User: The target is the chaperone NapD from Ferrimonas: MTEHICSLVVNTQPENRLAVAASLNELPGVSVELNDPSGKMVVLLTHTHQDAQVECIDHIKGLQGVGATSLIYHQKISND

The starting nanobody, numbered sequentially along its chain, is: DVQLVESGGGLVQAGGSLRLSCAASGFTFSDYNMYWGRQAPGKGREWVSDIGKSGSVSYYASSVKGRFTISRDNAKNTLYLQMNNLKPEDTALYYCVKSGNVRKNELSVWGQGTQVTVSS

Predicted complex (target, then binder):
């Protein structure tokens, strides 16, 4: 079985960072790894299928309060 | 030990409905994303749907969107898949899956599956 792992930088305004983090934490496969007071967040995504991960990234880009997003890293791991 | 026990499969005619259940034990259910996978005869494993820890956000494969609904009851440690308007191409062994945790080097865990057979 394959795991798709990527990290994103998610930029928010500082005043929105807690609300955005709460929204991110509701998404399947998403973990907020760093929540800087500047509003910059590092977000880890783990999914078992590429389509689920793409849908999740698109969802993140559309969240209220989310500005720019940048992919840092993508890795595919087989569990078999 | 993590255990995932699926039930609710069976033989159903096209257009029919089934509700799958997955009883989970051996881990803190509410701490993990969950999903359903399936494997049709002669095909690889296919992602069907996943759901976040609280149950408020779910994603679906395009082939099932609008027909299937994933849900969870964290008080009962149970994952569900409501399948409506079933088609012969939905015939598969359906698996309940506990997501892994990359930070803890935890792999995802699959149940034994429950068979769904849709006749035309």
């Amino acid at each position: 079985m394959t795991e798709h792992i990527c990290s994103l930088v998610v930029n928010t305004q500082p005043e929105n960072r807690l609300a955005v983090a709460a929204s991110l934490n509701e998404l399947p496969g998403v973990s907020v790894e760093l929540n800087d007071p500047s509003g910059k967040m590092v977000v880890l995504l783990t999914h078992t299928h590429q389509d689920a991960q793409v849908e999740c990234i698109d969802h993140i880009k559309g969240l209220q309060g989310v500005g720019a997003t940048s992919l840092i890293y993508h890795q595919k791991i087989s569990n078999d | 030990d993590v255990q995932l026990v699926e039930s609710g499969g069976g033989l159903v005619q096209a257009g029919g409905s089934l509700r799958l259940s997955c009883a989970a034990s051996g881990f803190t259910f509410s701490d993990y994303n969950m999903y359903w996978g399936r494997q049709a005869p002669g095909k690889g494993r296919e992602w069907v749907s996943d759901i976040g820890k609280s149950g408020s956000v779910s994603y679906y494969a395009s082939s099932v969107k609008g027909r299937f609904t994933i849900s969870r009851d964290n008080a009962k440690n149970t994952l569900y898949l409501q399948m409506n308007n079933l088609k012969p191409e939905d015939t598969a062994l359906y698996y309940c899956v506990k997501s892994g945790n990359v930070r803890k080097n935890e792999l995802s865990v699959w149940g034994q599956g429950t068979q769904v057979t849709v006749s035309s």

Every structure and binding effect here is computed rather than measured.

What's the binding verdict on N33S?

Expert: Favorable: stronger predicted binding. In the binder's CDR1, N33 rests against target P28. Serine keeps that contact and adds a hydrogen bond to the backbone of target G29, while binder Y35 gains one to the backbone of target T46. The shorter side chain probably places its polar group better against this target loop. The mutant becomes the current lead.

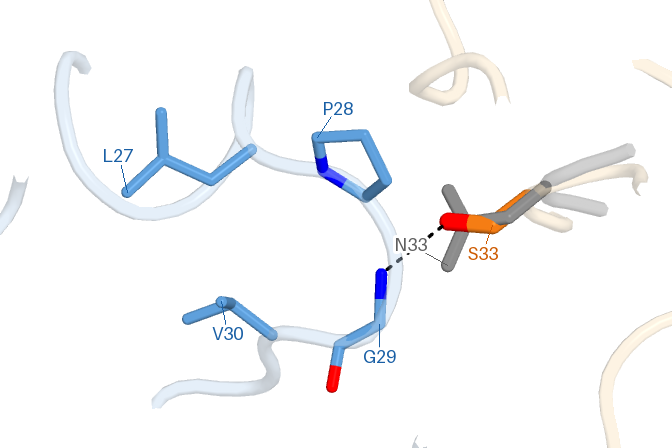
N33S near target L27, P28, G29 and V30, with the old side chain gray, the new one orange and target residues blue. Throughout, dashed lines are the polar contacts of just the one model drawn; some don't hold up in repeat predictions, and the text doesn't count them.

User: Suppose V57S is introduced. What happens to binding?

Expert: It is predicted to weaken. V57 in CDR2 lies across target E26, L27 and P28, whereas serine reaches only L27. Binder Y59 picks up target L27, and binder Y35 switches its hydrogen bond from target T46 to T48, but these shifts apparently fail to replace valine's nonpolar surface. The current lead keeps V57.

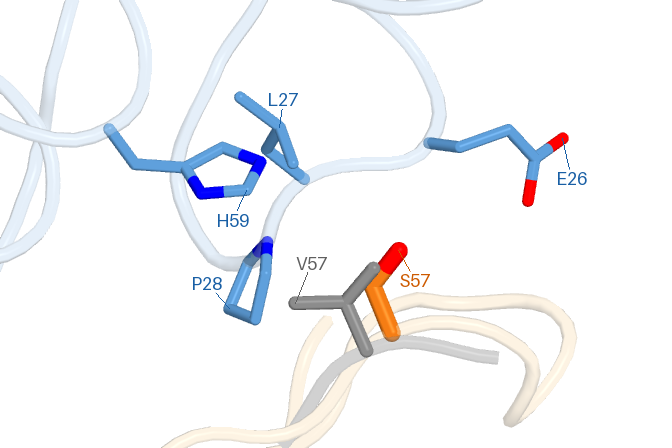
V57S with target E26, L27, P28 and H59.

User: Does Y35F weaken binding?

Expert: No, predicted binding looks unaffected. Without its hydroxyl, this CDR1 residue loses the hydrogen bond to the backbone of target T46, and the ring sits against target T48. That suggests the hydroxyl is dispensable while the ring remains. The mutation is not carried forward.

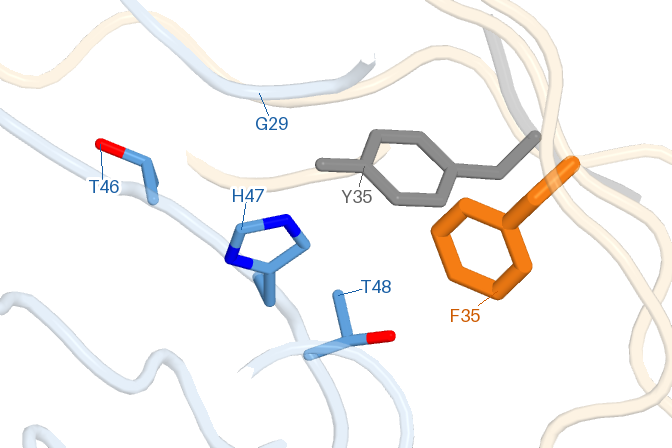
Y35F beside target G29, T46, H47 and T48.

User: What's the verdict on S33N/V57W/N101D?

Expert: Unfavorable: much weaker predicted binding. The mutant has no reliable placement on the target, so only the old contacts offer clues. S33N removes the serine that bonds to target G29, V57W puts a bulky ring where valine meets target E26, L27 and P28, and N101D adds charge at a CDR3 position with no steady contact. Crowding by tryptophan is plausible, but the effects cannot be separated. The current lead stands.

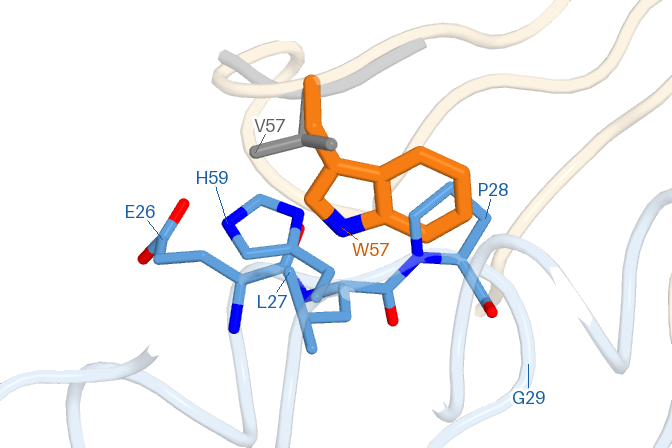
V57W laid onto the earlier design's pose, with target E26, L27, P28, G29 and H59.

User: Suppose the binder carries S33N/V57W/K104T instead. What happens?

Expert: Binding is expected to weaken sharply, and again no trustworthy complex emerges. K104 in CDR3 has no steady partner on the target. Since this mutant shares S33N/V57W with the previous one, suspicion falls on that pair beside target P28, though neither mutation is isolated. None of the three is kept.

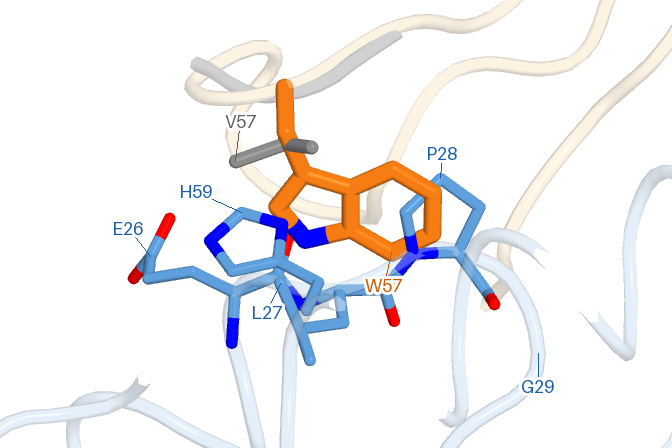
V57W from this mutant, overlaid on the earlier pose near target E26, L27, P28, G29 and H59.

User: Does V57S/Y59H/N105L weaken binding?

Expert: No, it greatly strengthens predicted binding. In CDR2, binder Y59 contacts target P28 and E55 and hydrogen-bonds to the target's H59. Histidine keeps all of that and also nestles against target C56 and H59, so the smaller ring may fit this helix more closely. Binder S57 touches only target L27, and position 105 in CDR3 has no steady contact before or after. V57S alone is unfavorable, so the gain presumably comes from the other mutations or from the combination. All three join S33 in the current lead.

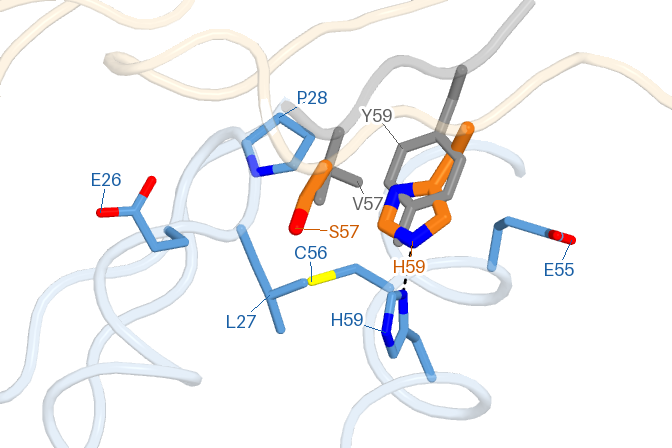
Y59H and V57S with target E26, L27, P28, E55, C56 and H59.

User: What's the binding verdict on S33N/N101D/L107P?

Expert: Unfavorable: far weaker computed binding, with no dependable bound arrangement. The mutant gives up the serine that bonds to target G29 and changes L107 in CDR3, which leans on target E3 and N79. Proline could distort that loop, and binder D101 adds a negative charge, but no single mutation can be blamed. The current lead is unchanged.

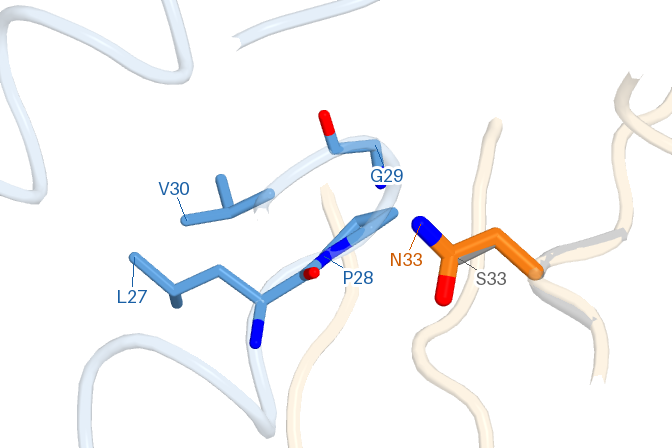
S33N placed on the earlier design's pose, beside target L27, P28, G29 and V30.

User: Suppose D50H is introduced. How does binding respond?

Expert: It is predicted to drop steeply. D50 in CDR2 sits against target P28, and with histidine there the binder has no convincing placement. The larger ring may fit poorly, or aspartate may supply something that this contact alone does not reveal. D50 stays.

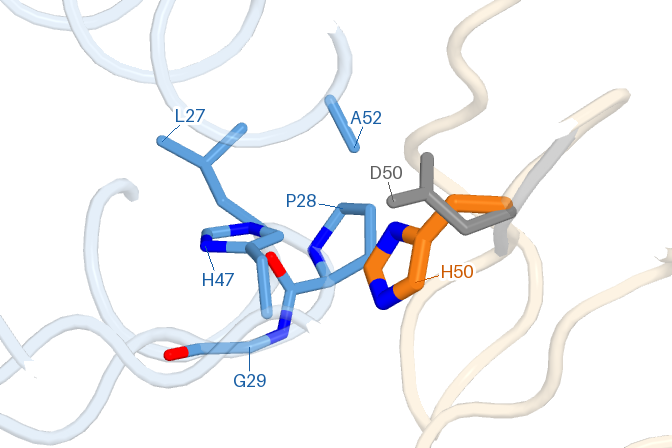
D50H overlaid on the earlier pose, with target L27, P28, G29, H47 and A52.

User: Does H59Y in the binder weaken binding?

Expert: Yes, by a large margin in the prediction. Histidine fits against target P28, E55, C56 and H59, while restoring tyrosine leaves the complex uncertain. This reversal isolates one part of V57S/Y59H/N105L: binder S57 and L105 do not deliver the gain without histidine. Tyrosine does form an interface in the earlier designs, so its cost probably depends on the accompanying residues. The current lead retains H59.

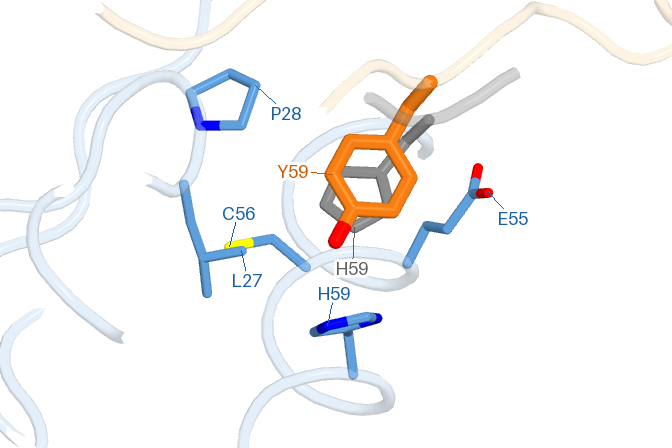
Binder H59Y with target L27, P28, E55, C56 and H59.

User: What's the verdict on D50T?

Expert: Unfavorable: much weaker modelled binding. Aspartate's contact with target P28 gives way to a complex too uncertain to interpret. Threonine is small, so bulk alone cannot explain both this result and D50H. Aspartate's charge or particular shape seems to matter, and it remains in place.

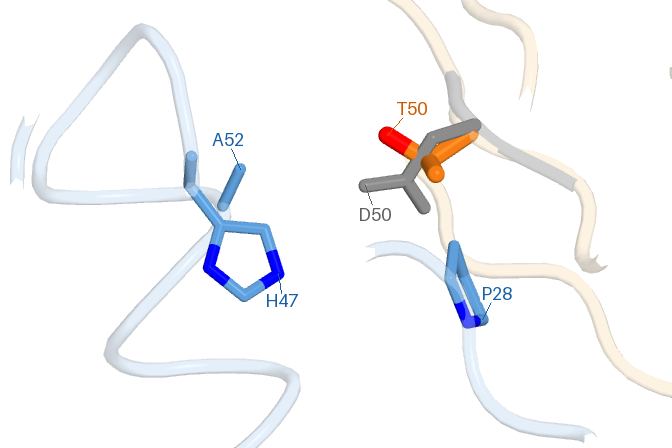
D50T laid onto the earlier pose, near target P28, H47 and A52.

User: Suppose L107R goes into the binder. What happens to binding?

Expert: Little change is predicted. Leucine touches target E3 and N79. Arginine still touches E3, reaches target I77 and hydrogen-bonds to N79. Elsewhere, framework R45 gains contact with target M1, while binder H59 loses target C56. These exchanges appear to balance, with arginine's long stem perhaps standing in for leucine. The current lead keeps L107.

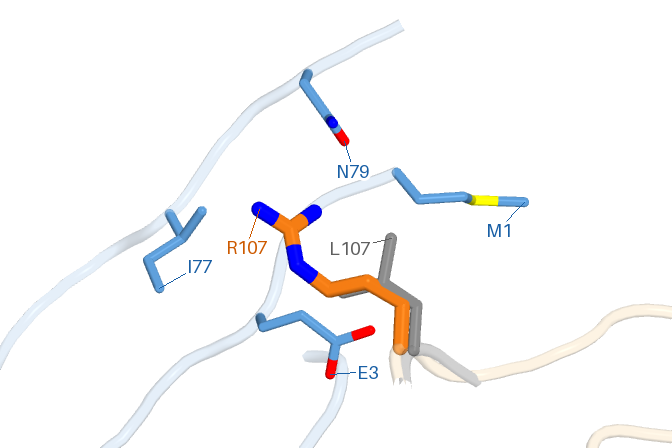
L107R with target M1, E3, I77 and N79.

User: Does S33D weaken binding?

Expert: Yes, predicted binding falls a long way, and the mutant cannot be placed with confidence. Binder S33 touches target P28 and bonds to the backbone of target G29. Charged aspartate cannot donate a hydrogen bond as serine can, and it is costly to bury. With asparagine also faring worse than serine, the site appears to prefer a small, neutral hydroxyl. S33 stays.

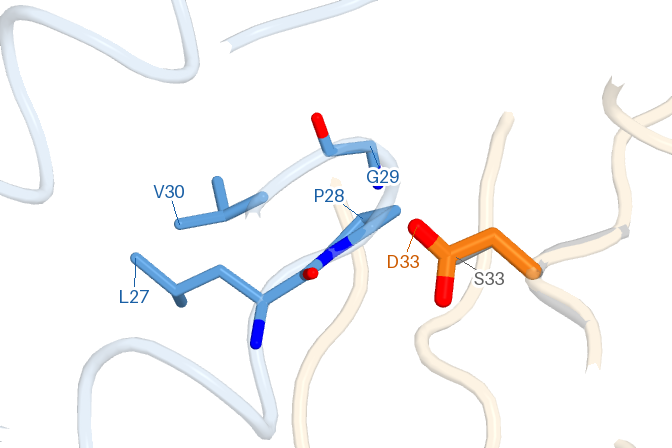
S33D set on the earlier design's pose, with target L27, P28, G29 and V30.

User: What's the binding verdict on S56H?

Expert: Indifferent: no real change in predicted binding. S56 in CDR2 hydrogen-bonds to target E26, which histidine only grazes. That bond seems to contribute little, possibly because binder S54 offers E26 another hydroxyl. The mutation is not adopted.

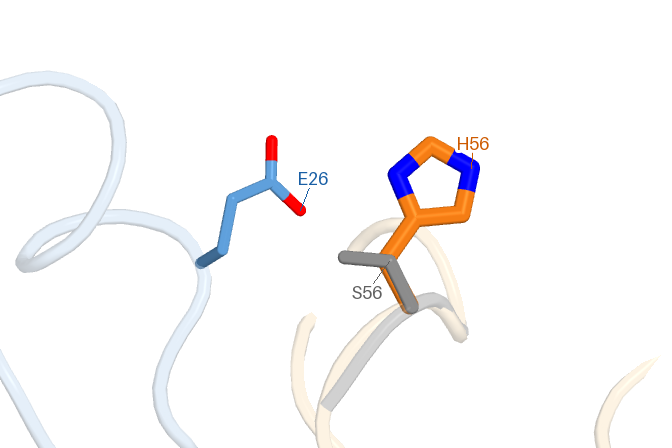
S56H next to target E26.

User: Suppose Y35D is introduced. What happens?

Expert: Binding is expected to be far weaker. In the current lead, Y35 both rests on target T48 and hydrogen-bonds to it, while the aspartate mutant has no reliable pose. Given that phenylalanine is tolerated in an earlier lead, the likely problem is trading an aromatic ring for a short, charged group. Y35 is retained.

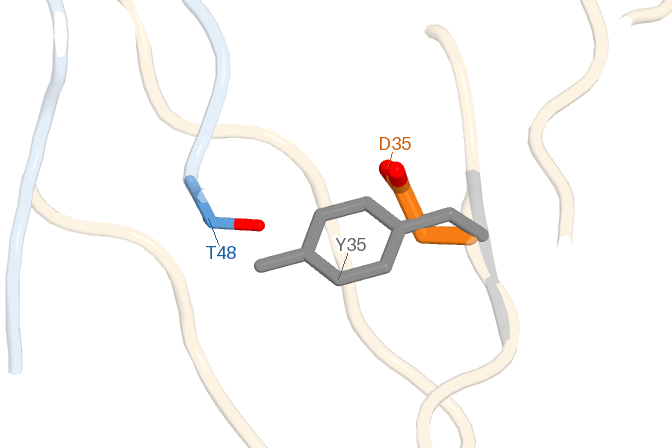
Y35D overlaid on the earlier pose, beside target T48.

User: Does S54F weaken binding?

Expert: No, computed binding looks about the same. S54 in CDR2 hydrogen-bonds to target E26, whereas phenylalanine lies against target N25 and E26. Binder S57 also gains contact with E26, and binder S56 loses its bond to it. Added surface contact seems to offset the lost hydrogen bonds. The current lead keeps S54.

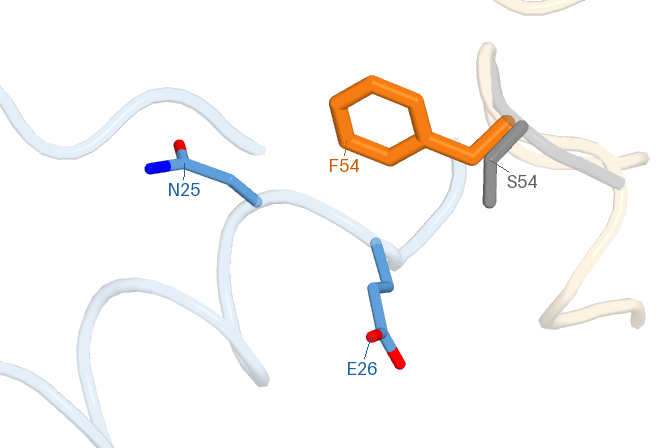
S54F with target N25 and E26.

User: What's the verdict on S99G?

Expert: Favorable: stronger predicted binding. Neither serine nor glycine at this CDR3 position makes steady contact with the target, and the only other change is that binder Y35 stops resting on target T48. The contacts do not explain the gain. Glycine might let the loop adopt a more suitable shape, but that is conjecture. G99 enters the current lead.

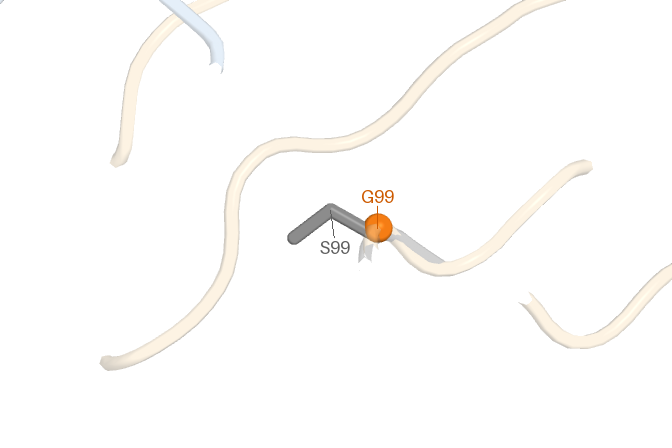
S99G, with no target residue close enough to be drawn.

User: Suppose D50V is introduced. What happens to binding?

Expert: It is predicted to weaken greatly. Valine still touches target P28, but contacts shift elsewhere. Binder Y35 moves its hydrogen bond from the backbone of target T46 to that of T48 and settles against T48. Binder R45 loses its backbone hydrogen bond with target H49, and binder V102 loses target T46. Since histidine, threonine and valine all fare badly, aspartate may help hold the wider interface in position. The current lead keeps D50.

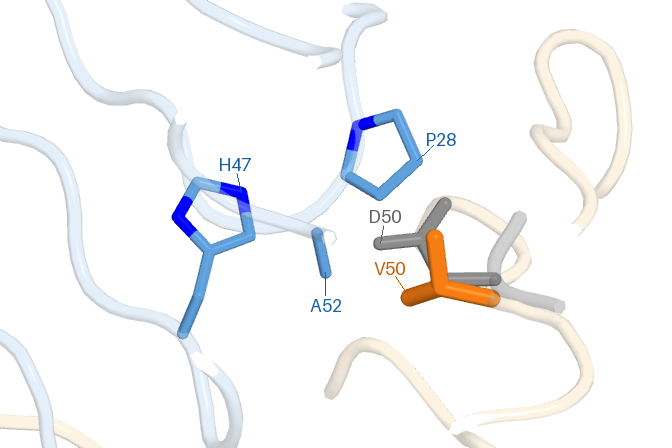
D50V with target P28, H47 and A52.

User: Which design is best overall?

Expert: The one carrying N33S/V57S/Y59H/S99G/N105L, predicted to bind far better than the start and with a confidently modelled interface: DVQLVESGGGLVQAGGSLRLSCAASGFTFSDYSMYWGRQAPGKGREWVSDIGKSGSSSHYASSVKGRFTISRDNAKNTLYLQMNNLKPEDTALYYCVKGGNVRKLELSVWGQGTQVTVSS

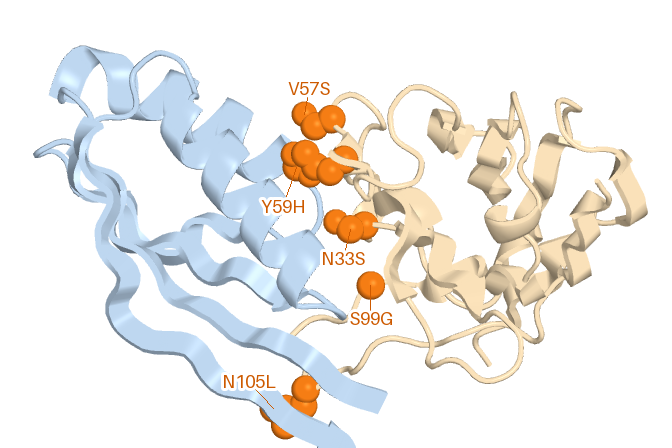
The whole final complex, with the target pale blue, the binder pale orange and side chains that differ from the start as orange spheres.

User: What does this target want from a binder?

Expert: The predictions favor a close fit around the target's P28 loop and the helix bearing E55, C56 and H59. On the binder, that means a small serine at 33 to bond with the loop backbone, aspartate at 50, and histidine at 59 against the helix. They also favor an aromatic ring at binder position 35, near target T46 and T48, and glycine at 99, whose benefit appears indirect.

Around this core, framework W47 covers target H49, D51, A52 and E55, and framework W110 meets target M1 and H49. Binder K65 and R103 form salt bridges with target E55 and E33, respectively. Binder V102 rests on target I5 and T46, and binder S108 hydrogen-bonds to target E3. These modelled contacts are not probed by mutation.

Binder positions 54, 56 and 107 are more forgiving, accepting phenylalanine, histidine and arginine, respectively, with little predicted change. The predictions disfavor aspartate at 33 or 35, asparagine at 33, histidine, threonine or valine at 50, and a return to tyrosine at 59 alongside S57 and L105. V57S is unfavorable alone and is carried only in combination. V57W and L107P also call for caution, though each appears only together with other mutations.